Side-chain replacements in a nanobody against a HicB family antitoxin

The target was a type II toxin-antitoxin system HicB family antitoxin from Bacteroidota.

Target sequence: MAKNTLQKESNSISLNVQVALFQEDGIWVAYCPALEVSSYGDDEHDAKNAFEEAIGIFLSETERKGTLEKYLLKLGWQLQQKPKPMYNQPHRSLQQNRRLLKKSPRIYNERIAIPVA

Starting nanobody, numbered sequentially rather than by an antibody scheme: DVQLQASGGGSVQAGGSLRLSCVASQNISSFPLMGWYRQVPGSQRERVALIAHYRTKYAGSVEGRFTISRDNAKNSIYLQMNNLKPEDSAVYYCRALSLDSYWGQGTQVTVSS

Folding the sequences together gives this model.
Amino acid sequence: MAKNTLQKESNSISLNVQVALFQEDGIWVAYCPALEVSSYGDDEHDAKNAFEEAIGIFLSETERKGTLEKYLLKLGWQLQQKPKPMYNQPHRSLQQNRRLLKKSPRIYNERIAIPVA
Amino acid sequence: DVQLQASGGGSVQAGGSLRLSCVASQNISSFPLMGWYRQVPGSQRERVALIAHYRTKYAGSVEGRFTISRDNAKNSIYLQMNNLKPEDSAVYYCRALSLDSYWGQGTQVTVSS
Repeated sequence: MAKNTLQKESNSISLNVQVALFQEDGIWVAYCPALEVSSYGDDEHDAKNAFEEAIGIFLSETERKGTLEKYLLKLGWQLQQKPKPMYNQPHRSLQQNRRLLKKSPRIYNERIAIPVA
Repeated sequence: DVQLQASGGGSVQAGGSLRLSCVASQNISSFPLMGWYRQVPGSQRERVALIAHYRTKYAGSVEGRFTISRDNAKNSIYLQMNNLKPEDSAVYYCRALSLDSYWGQGTQVTVSS
């Protein structure tokens, strides 16, 4: 079972999240319930690329503002101290989102690591 | 269930401006996509503008004149409509696309020549 996780290290942030990809009204939507981040595109490829850009902006902006951890906690992410410190989101999995599953989404794992200063 | 309240319509002369507002009953940060649509009697609703968290899209007929924006703190999206034309006259509806598609009640925009 794929997990929604974020690990902040001294010089990088590593993120793994589930993303739902579905079509509505002629638009492809990519949505991550765990972070409440979304984007869209004219086709699957465009929507995935636009989502990668959106997540990059999200991580960069919240880290620059020092608001990332507060945002995660507000959305119900939990800090797991052992074996290593890692945030996880157990309550916003795609499998638990019955309404989203009714859209018959394609589900994929987005894995991103960004450098931090 | 999500409730959407659209407002800000009215009558204006061609070349004028209006700003539409749409307030949601819950946190809009959880909506993957929101937007504005419009409908004249006898036609299907047409998409005017869309907004995701970091991306916007406009119908070609309004690009450069209309600006969609969102304010998560106020659970609202807006449509700033500048340089209005008679063909912009319609009932305007806001839409939230999340797990289901939710529509607000329309607000009438009338542009006189």

All structures and changes in binding described here were computed, not measured.

Mutant 1. With S29Y and A52I, the binder was predicted to grip the target far worse. Its Ser29 had hydrogen-bonded to target Glu36, and its Ala52 had rested against target Ser39 and Tyr40. The mutant could not be placed reliably, so crowding by either larger side chain was only a guess. The starting design remained the baseline.

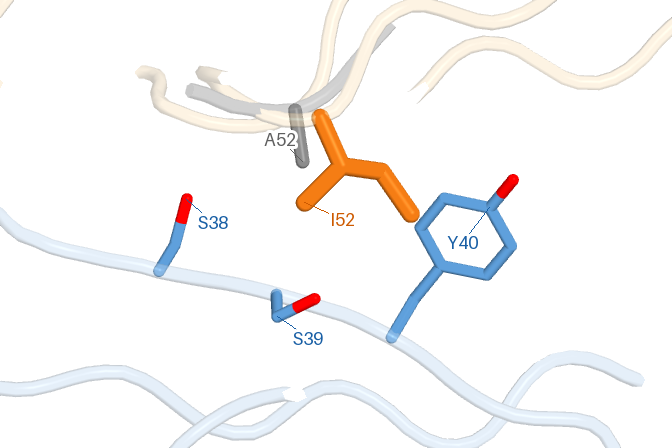
A52I near target Ser38, Ser39 and Tyr40, with the mutant overlaid on the earlier pose (old side chain gray, new orange, target residues blue). Here and below, any dashes link polar atoms that lie close in one sampled model; the discussion ignores those that don't recur across predictions.

Mutant 2. Versus the baseline, the Y54D and T56I mutant was predicted to be the weaker binder. In CDR2, Tyr54 had covered the target's helical Ala54, Ile57 and Phe58. Aspartate kept only Ile57 and brought a like charge near target Glu53, a probable penalty. Binder position 56 also lost its backbone hydrogen bond to target Tyr40. Both replacements were dropped.

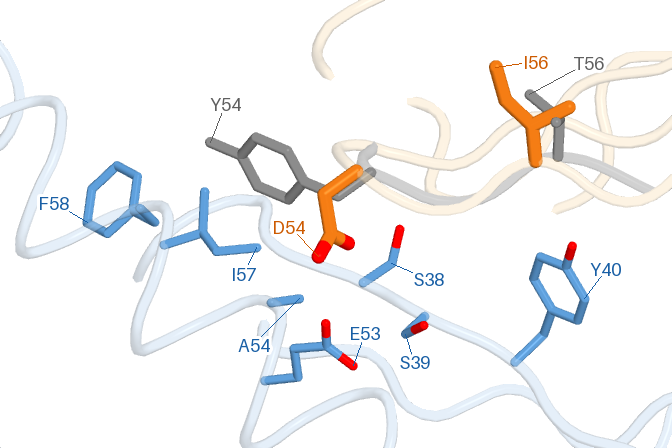
Y54D and T56I near target Tyr40, Glu53, Ala54, Ile57 and Phe58.

Mutant 3. H53F and Y102R left the binder's predicted binding on par with the baseline. Phe53 traded histidine's hydrogen bonds to target Glu36 and Ser38 for nonpolar contact with target Phe58. Arg102 lost tyrosine's hydrogen bond to target Arg99, and binder Asp100 switched its salt bridge from that arginine to target Lys102. Gains and losses may have cancelled, and the baseline stood.

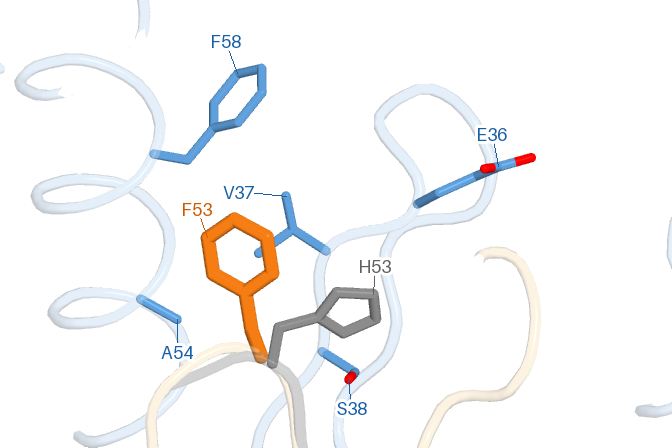
H53F near target Glu36, Val37, Ser38 and Phe58.

Mutant 4. When L97G was introduced, modelled binding stayed about the same. This CDR3 leucine had leaned on target Glu24, whereas glycine made no lasting contact. Binder Ser98 now met target Phe22 and Glu24, and binder Leu99 also reached Phe22, perhaps compensating. Leu97 was retained.

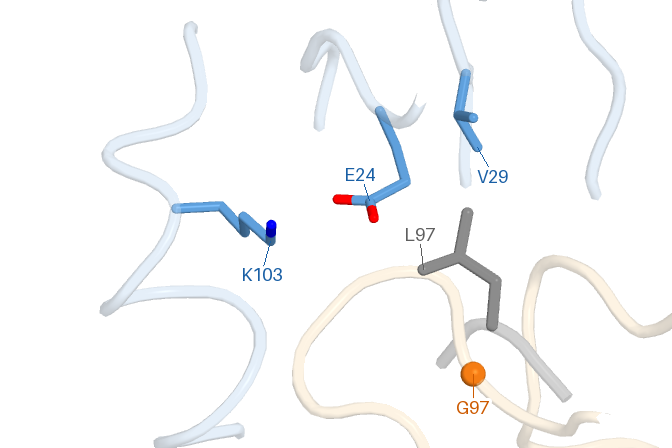
L97G near target Glu24, Val29 and Lys103.

Mutant 5. For predicted binding, P32F with L33F was beneficial. In CDR1, Phe32 gave up proline's backbone hydrogen bond to target Ser38 but extended its contact from target Tyr31 to Phe22 and Val29. Phe33 kept target Tyr40 and added Ile27. Covering these largely nonpolar strand residues apparently outweighed the loss of hydrogen bonds, including those from binder Ser29 and Ser30. The pair became the baseline.

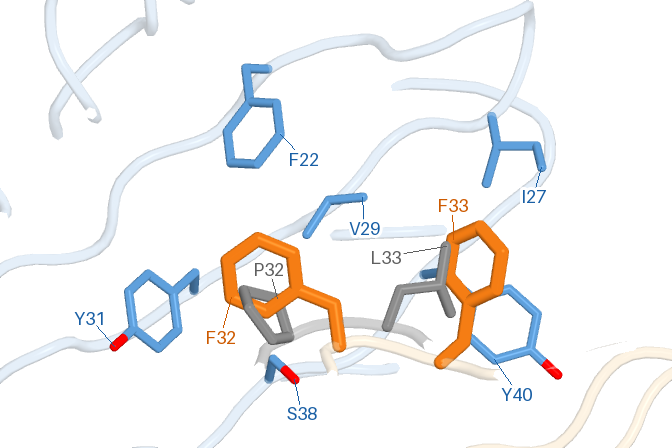
P32F and L33F near target Phe22, Ile27, Val29, Tyr31 and Tyr40.

Mutant 6. The binder with R55A was a much weaker predicted hit than the baseline. Its CDR2 Arg55 had formed a salt bridge with target Asp46, hydrogen-bonded to the backbone of target Tyr40 and lain against target Ala50. Alanine kept only its own backbone bond and contact with Tyr40, suggesting that arginine's reach and charge mattered. Arg55 stayed.

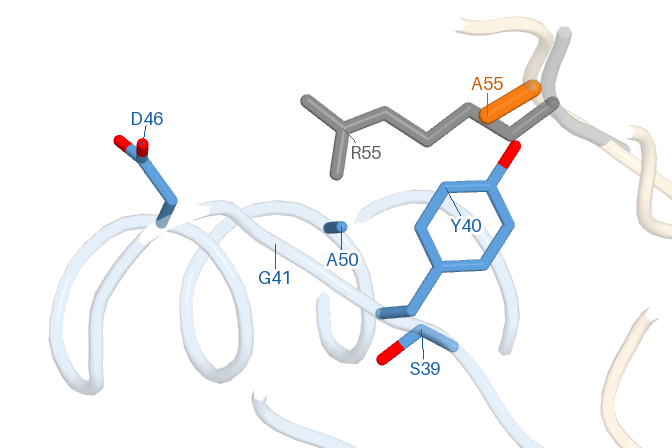
R55A near target Tyr40, Asp46 and Ala50.

Mutant 7. With R55W, the binder was expected to hold the target far less well. Tryptophan touched target Ile27 and Tyr40 but lost arginine's hydrogen bonds, the Asp46 salt bridge and the Ala50 contact. Bulk seemed no substitute for those interactions, and the baseline was unchanged.

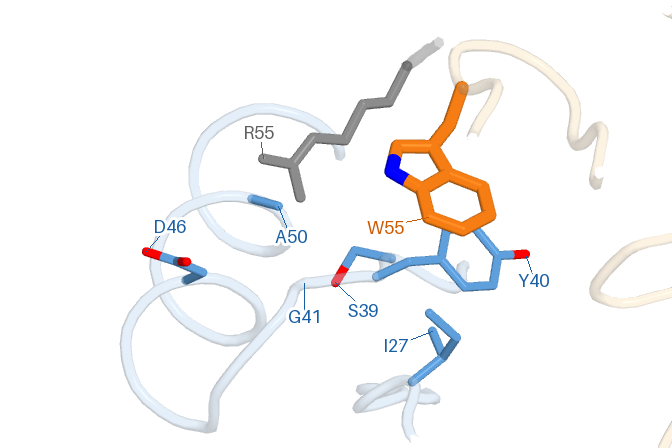
R55W near target Ile27, Tyr40, Asp46 and Ala50.

Mutant 8. Against the baseline, the F33W mutant was computed to be the weaker binder. Tryptophan met the same target residues as phenylalanine, Ile27 and Tyr40, so the contacts did not explain the decline. The larger ring may have fitted less comfortably. Phe33 was kept.

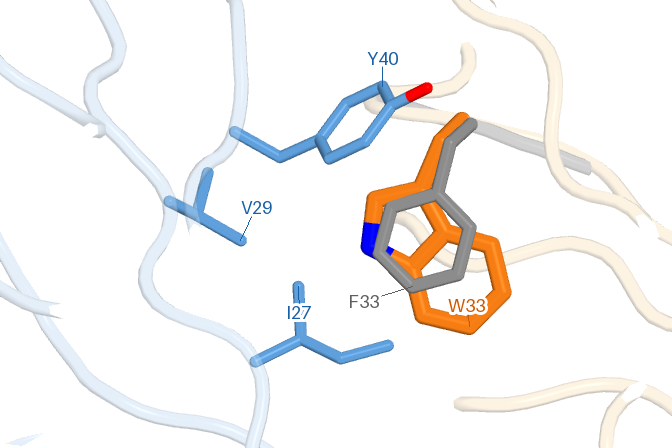
F33W near target Ile27, Val29 and Tyr40.

Mutant 9. Together, R55K and L99N made the binder far inferior to the baseline in predicted binding. Lys55 preserved the salt bridge to target Asp46 and the hydrogen bonds to Tyr40, but missed Ala50. In CDR3, polar Asn99 lost leucine's contact with target Leu100. Either loss of nonpolar contact could have been responsible, and neither replacement was kept.

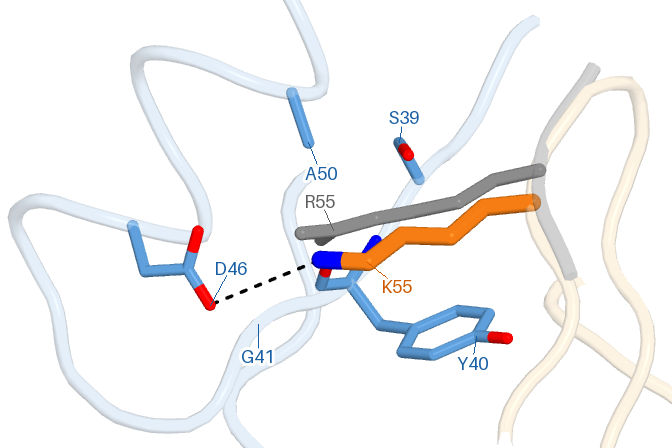
R55K near target Tyr40, Asp46 and Ala50.

Mutant 10. Once I51M and L99F were introduced, modelled binding improved. Binder residue 51 only grazed target Tyr40 before and after. Phe99 kept leucine's contacts with target Arg99 and Leu100 and its backbone hydrogen bond to Lys103, while also reaching target Tyr31. A ring spanning helix and strand was a plausible explanation, though it was not tested alone. Both replacements entered the baseline.

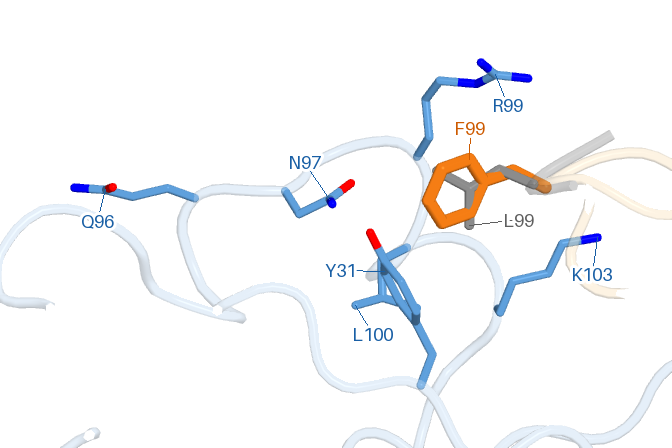
L99F near target Tyr31, Arg99, Leu100 and Lys103.

Mutant 11. As far as predicted binding went, Y54F with F99L was detrimental. The binder's Phe54, lacking tyrosine's hydroxyl, still met target Ala54 and Ile57 but no longer Phe58. Returning to Leu99 gave up target Tyr31. Either reduction in aromatic contact might have mattered, and the baseline held.

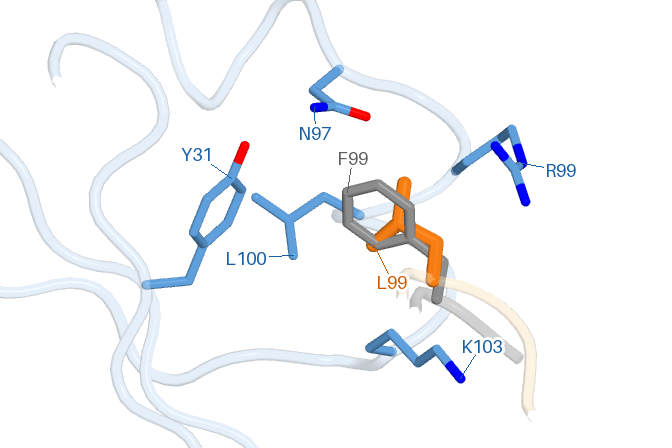
F99L near target Tyr31, Arg99, Leu100 and Lys103.

Mutant 12. The binder with L50Y and L97K was computed to be a far weaker hit. Tyr50 retained leucine's contacts with target Ile27 and Tyr40. Lys97 gained a salt bridge to target Glu24 but sat near the like charge of target Lys103, and binder Phe99 lost its backbone bond to that residue. Repulsion or crowding may have outweighed the new bridge. Both leucines stayed.

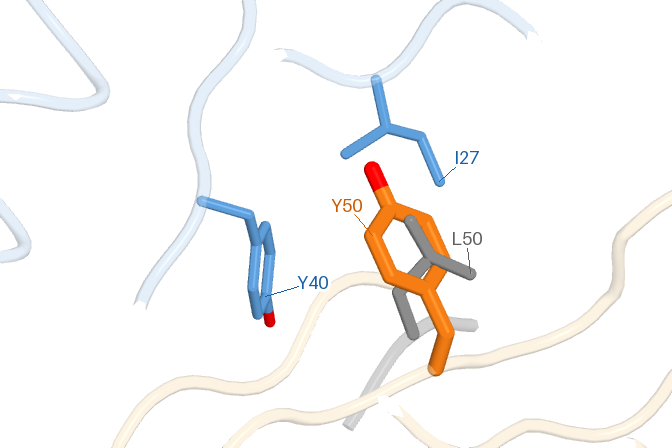
L50Y near target Ile27 and Tyr40.

Mutant 13. With L97F and F99N, the binder's modelled grip was worse. Phe97 added target Phe22 to its Glu24 contact, but Asn99 lost target Tyr31 and Leu100. As in mutant 9, a small polar side chain seemed poorly suited to this nonpolar spot. The pair was discarded.

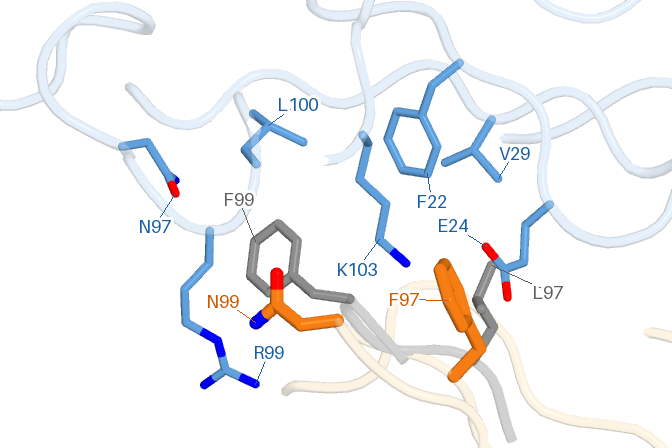
L97F and F99N near target Phe22, Glu24, Arg99 and Leu100.

Mutant 14. Compared with the baseline, the D100Q and Y102D mutant was predicted to bind much more weakly. In CDR3, neutral Gln100 lost aspartate's salt bridge to target Arg99. Tyr102 had only brushed that arginine, and Asp102 found no stable partner. Unlike mutant 3, this one gained no substitute bridge, which possibly explained the difference. The baseline remained.

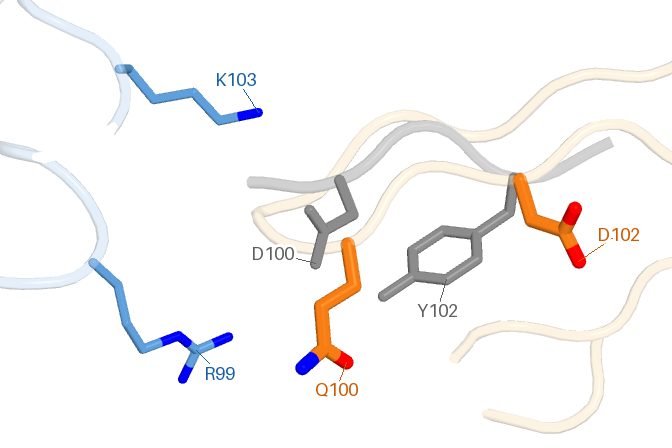
D100Q and Y102D near target Arg99 and Lys103.

Mutant 15. L50W and Y54R made the binder's expected binding far inferior to the baseline's. Trp50 kept target Tyr40 but lost Ile27. Arg54 scarcely reached target Ile57 and left Ala54 and Phe58, suggesting that a charged side chain was a poor cover for this hydrophobic patch. Neither replacement was adopted.

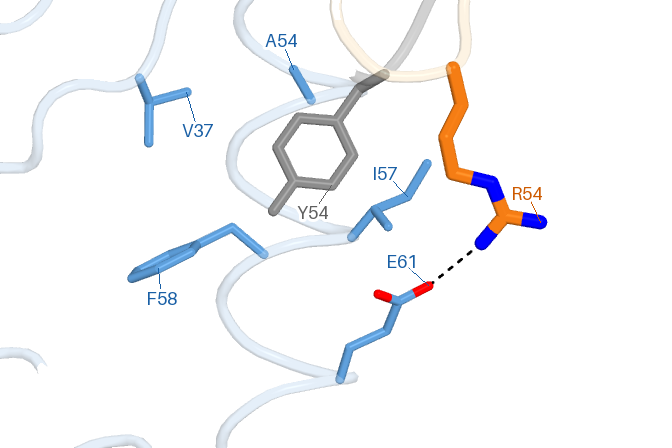
Y54R near target Ala54, Ile57, Phe58 and Glu61.

Mutant 16. When A52L and Y54K were introduced, computed binding weakened sharply. Leu52 added target Ser39 to its Tyr40 contact, but Lys54 made no persistent contact in place of tyrosine's. Binder Leu50 also lost its backbone bond to target Tyr40, and binder Arg55 left target Ala50. Added bulk may have displaced CDR2, compounding the lost ring. The baseline was kept.

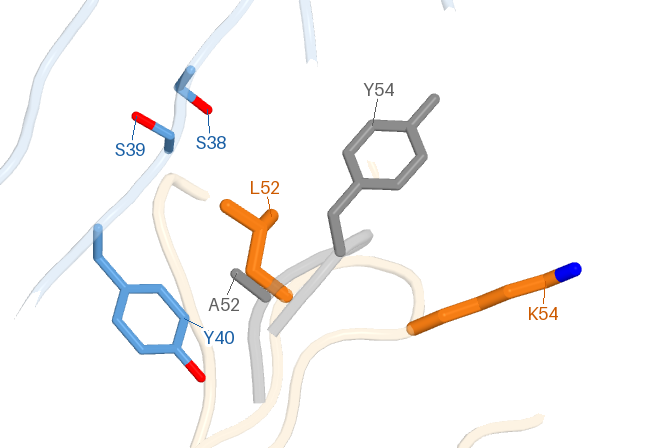
A52L and Y54K near target Ser38, Ser39 and Tyr40, with the earlier binder overlaid on the new pose.

Mutant 17. For predicted binding, A52G was beneficial. Glycine made less contact with target Tyr40 than alanine had, yet binder Arg55 regained a backbone hydrogen bond to Tyr40 and binder Phe32 reached target Ser38. Removing the methyl group perhaps let CDR2 settle against the target strand, consistent with the poor results of the pairs containing Ile52 or Leu52. This mutant became the baseline.

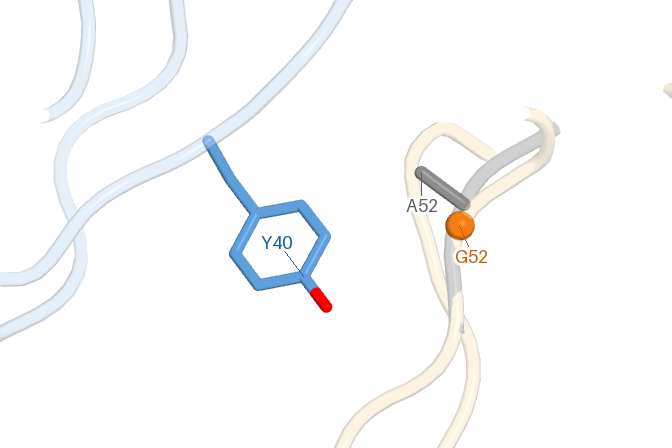
A52G near target Tyr40.

The best design overall was mutant 17, carrying P32F, L33F, I51M, A52G and L99F. It was predicted to bind far better than the starting nanobody, with a confidently modelled interface.

Final sequence: DVQLQASGGGSVQAGGSLRLSCVASQNISSFFFMGWYRQVPGSQRERVALMGHYRTKYAGSVEGRFTISRDNAKNSIYLQMNNLKPEDSAVYYCRALSFDSYWGQGTQVTVSS

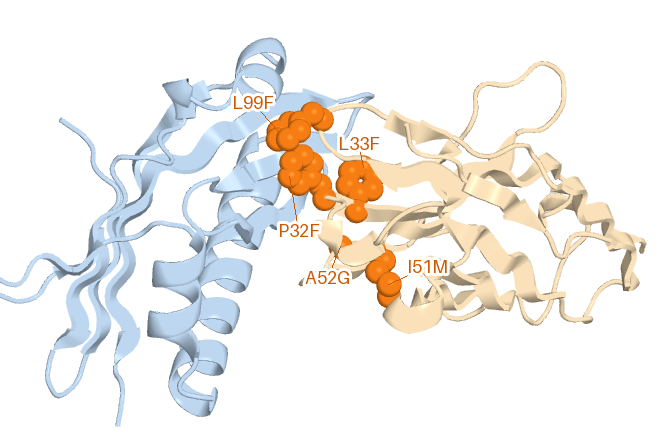
The final complex, with the target pale blue, the binder pale orange and side chains that differ from the start as orange spheres.

Against this target, the predictions favored aromatic cover of nonpolar surfaces. Binder Phe32 and Phe33 lay over the target strands bearing Phe22, Ile27, Val29, Tyr31 and Tyr40, binder Tyr54 covered the helix at Ala54, Ile57 and Phe58, and binder Phe99 joined target Tyr31 to Leu100. Along target Tyr40, they favored leucine at binder position 50, glycine at 52 and backbone hydrogen bonds from CDR2.

Complementary charges completed the interface. The best-supported was binder Arg55, opposite target Asp46. Binder Arg47 and Lys57 paired with target Asp42, and binder Arg95 with target Asp25, though these were never replaced. Binder Asp100 paired with target Arg99.

The predictions argued against tryptophan at binder position 33 and against losing arginine at 55. Less certainly, because these replacements came in pairs, they disfavored extra bulk at 50 or 52, charge at 54, lysine at 97, asparagine at 99 and removal of the acid at 100.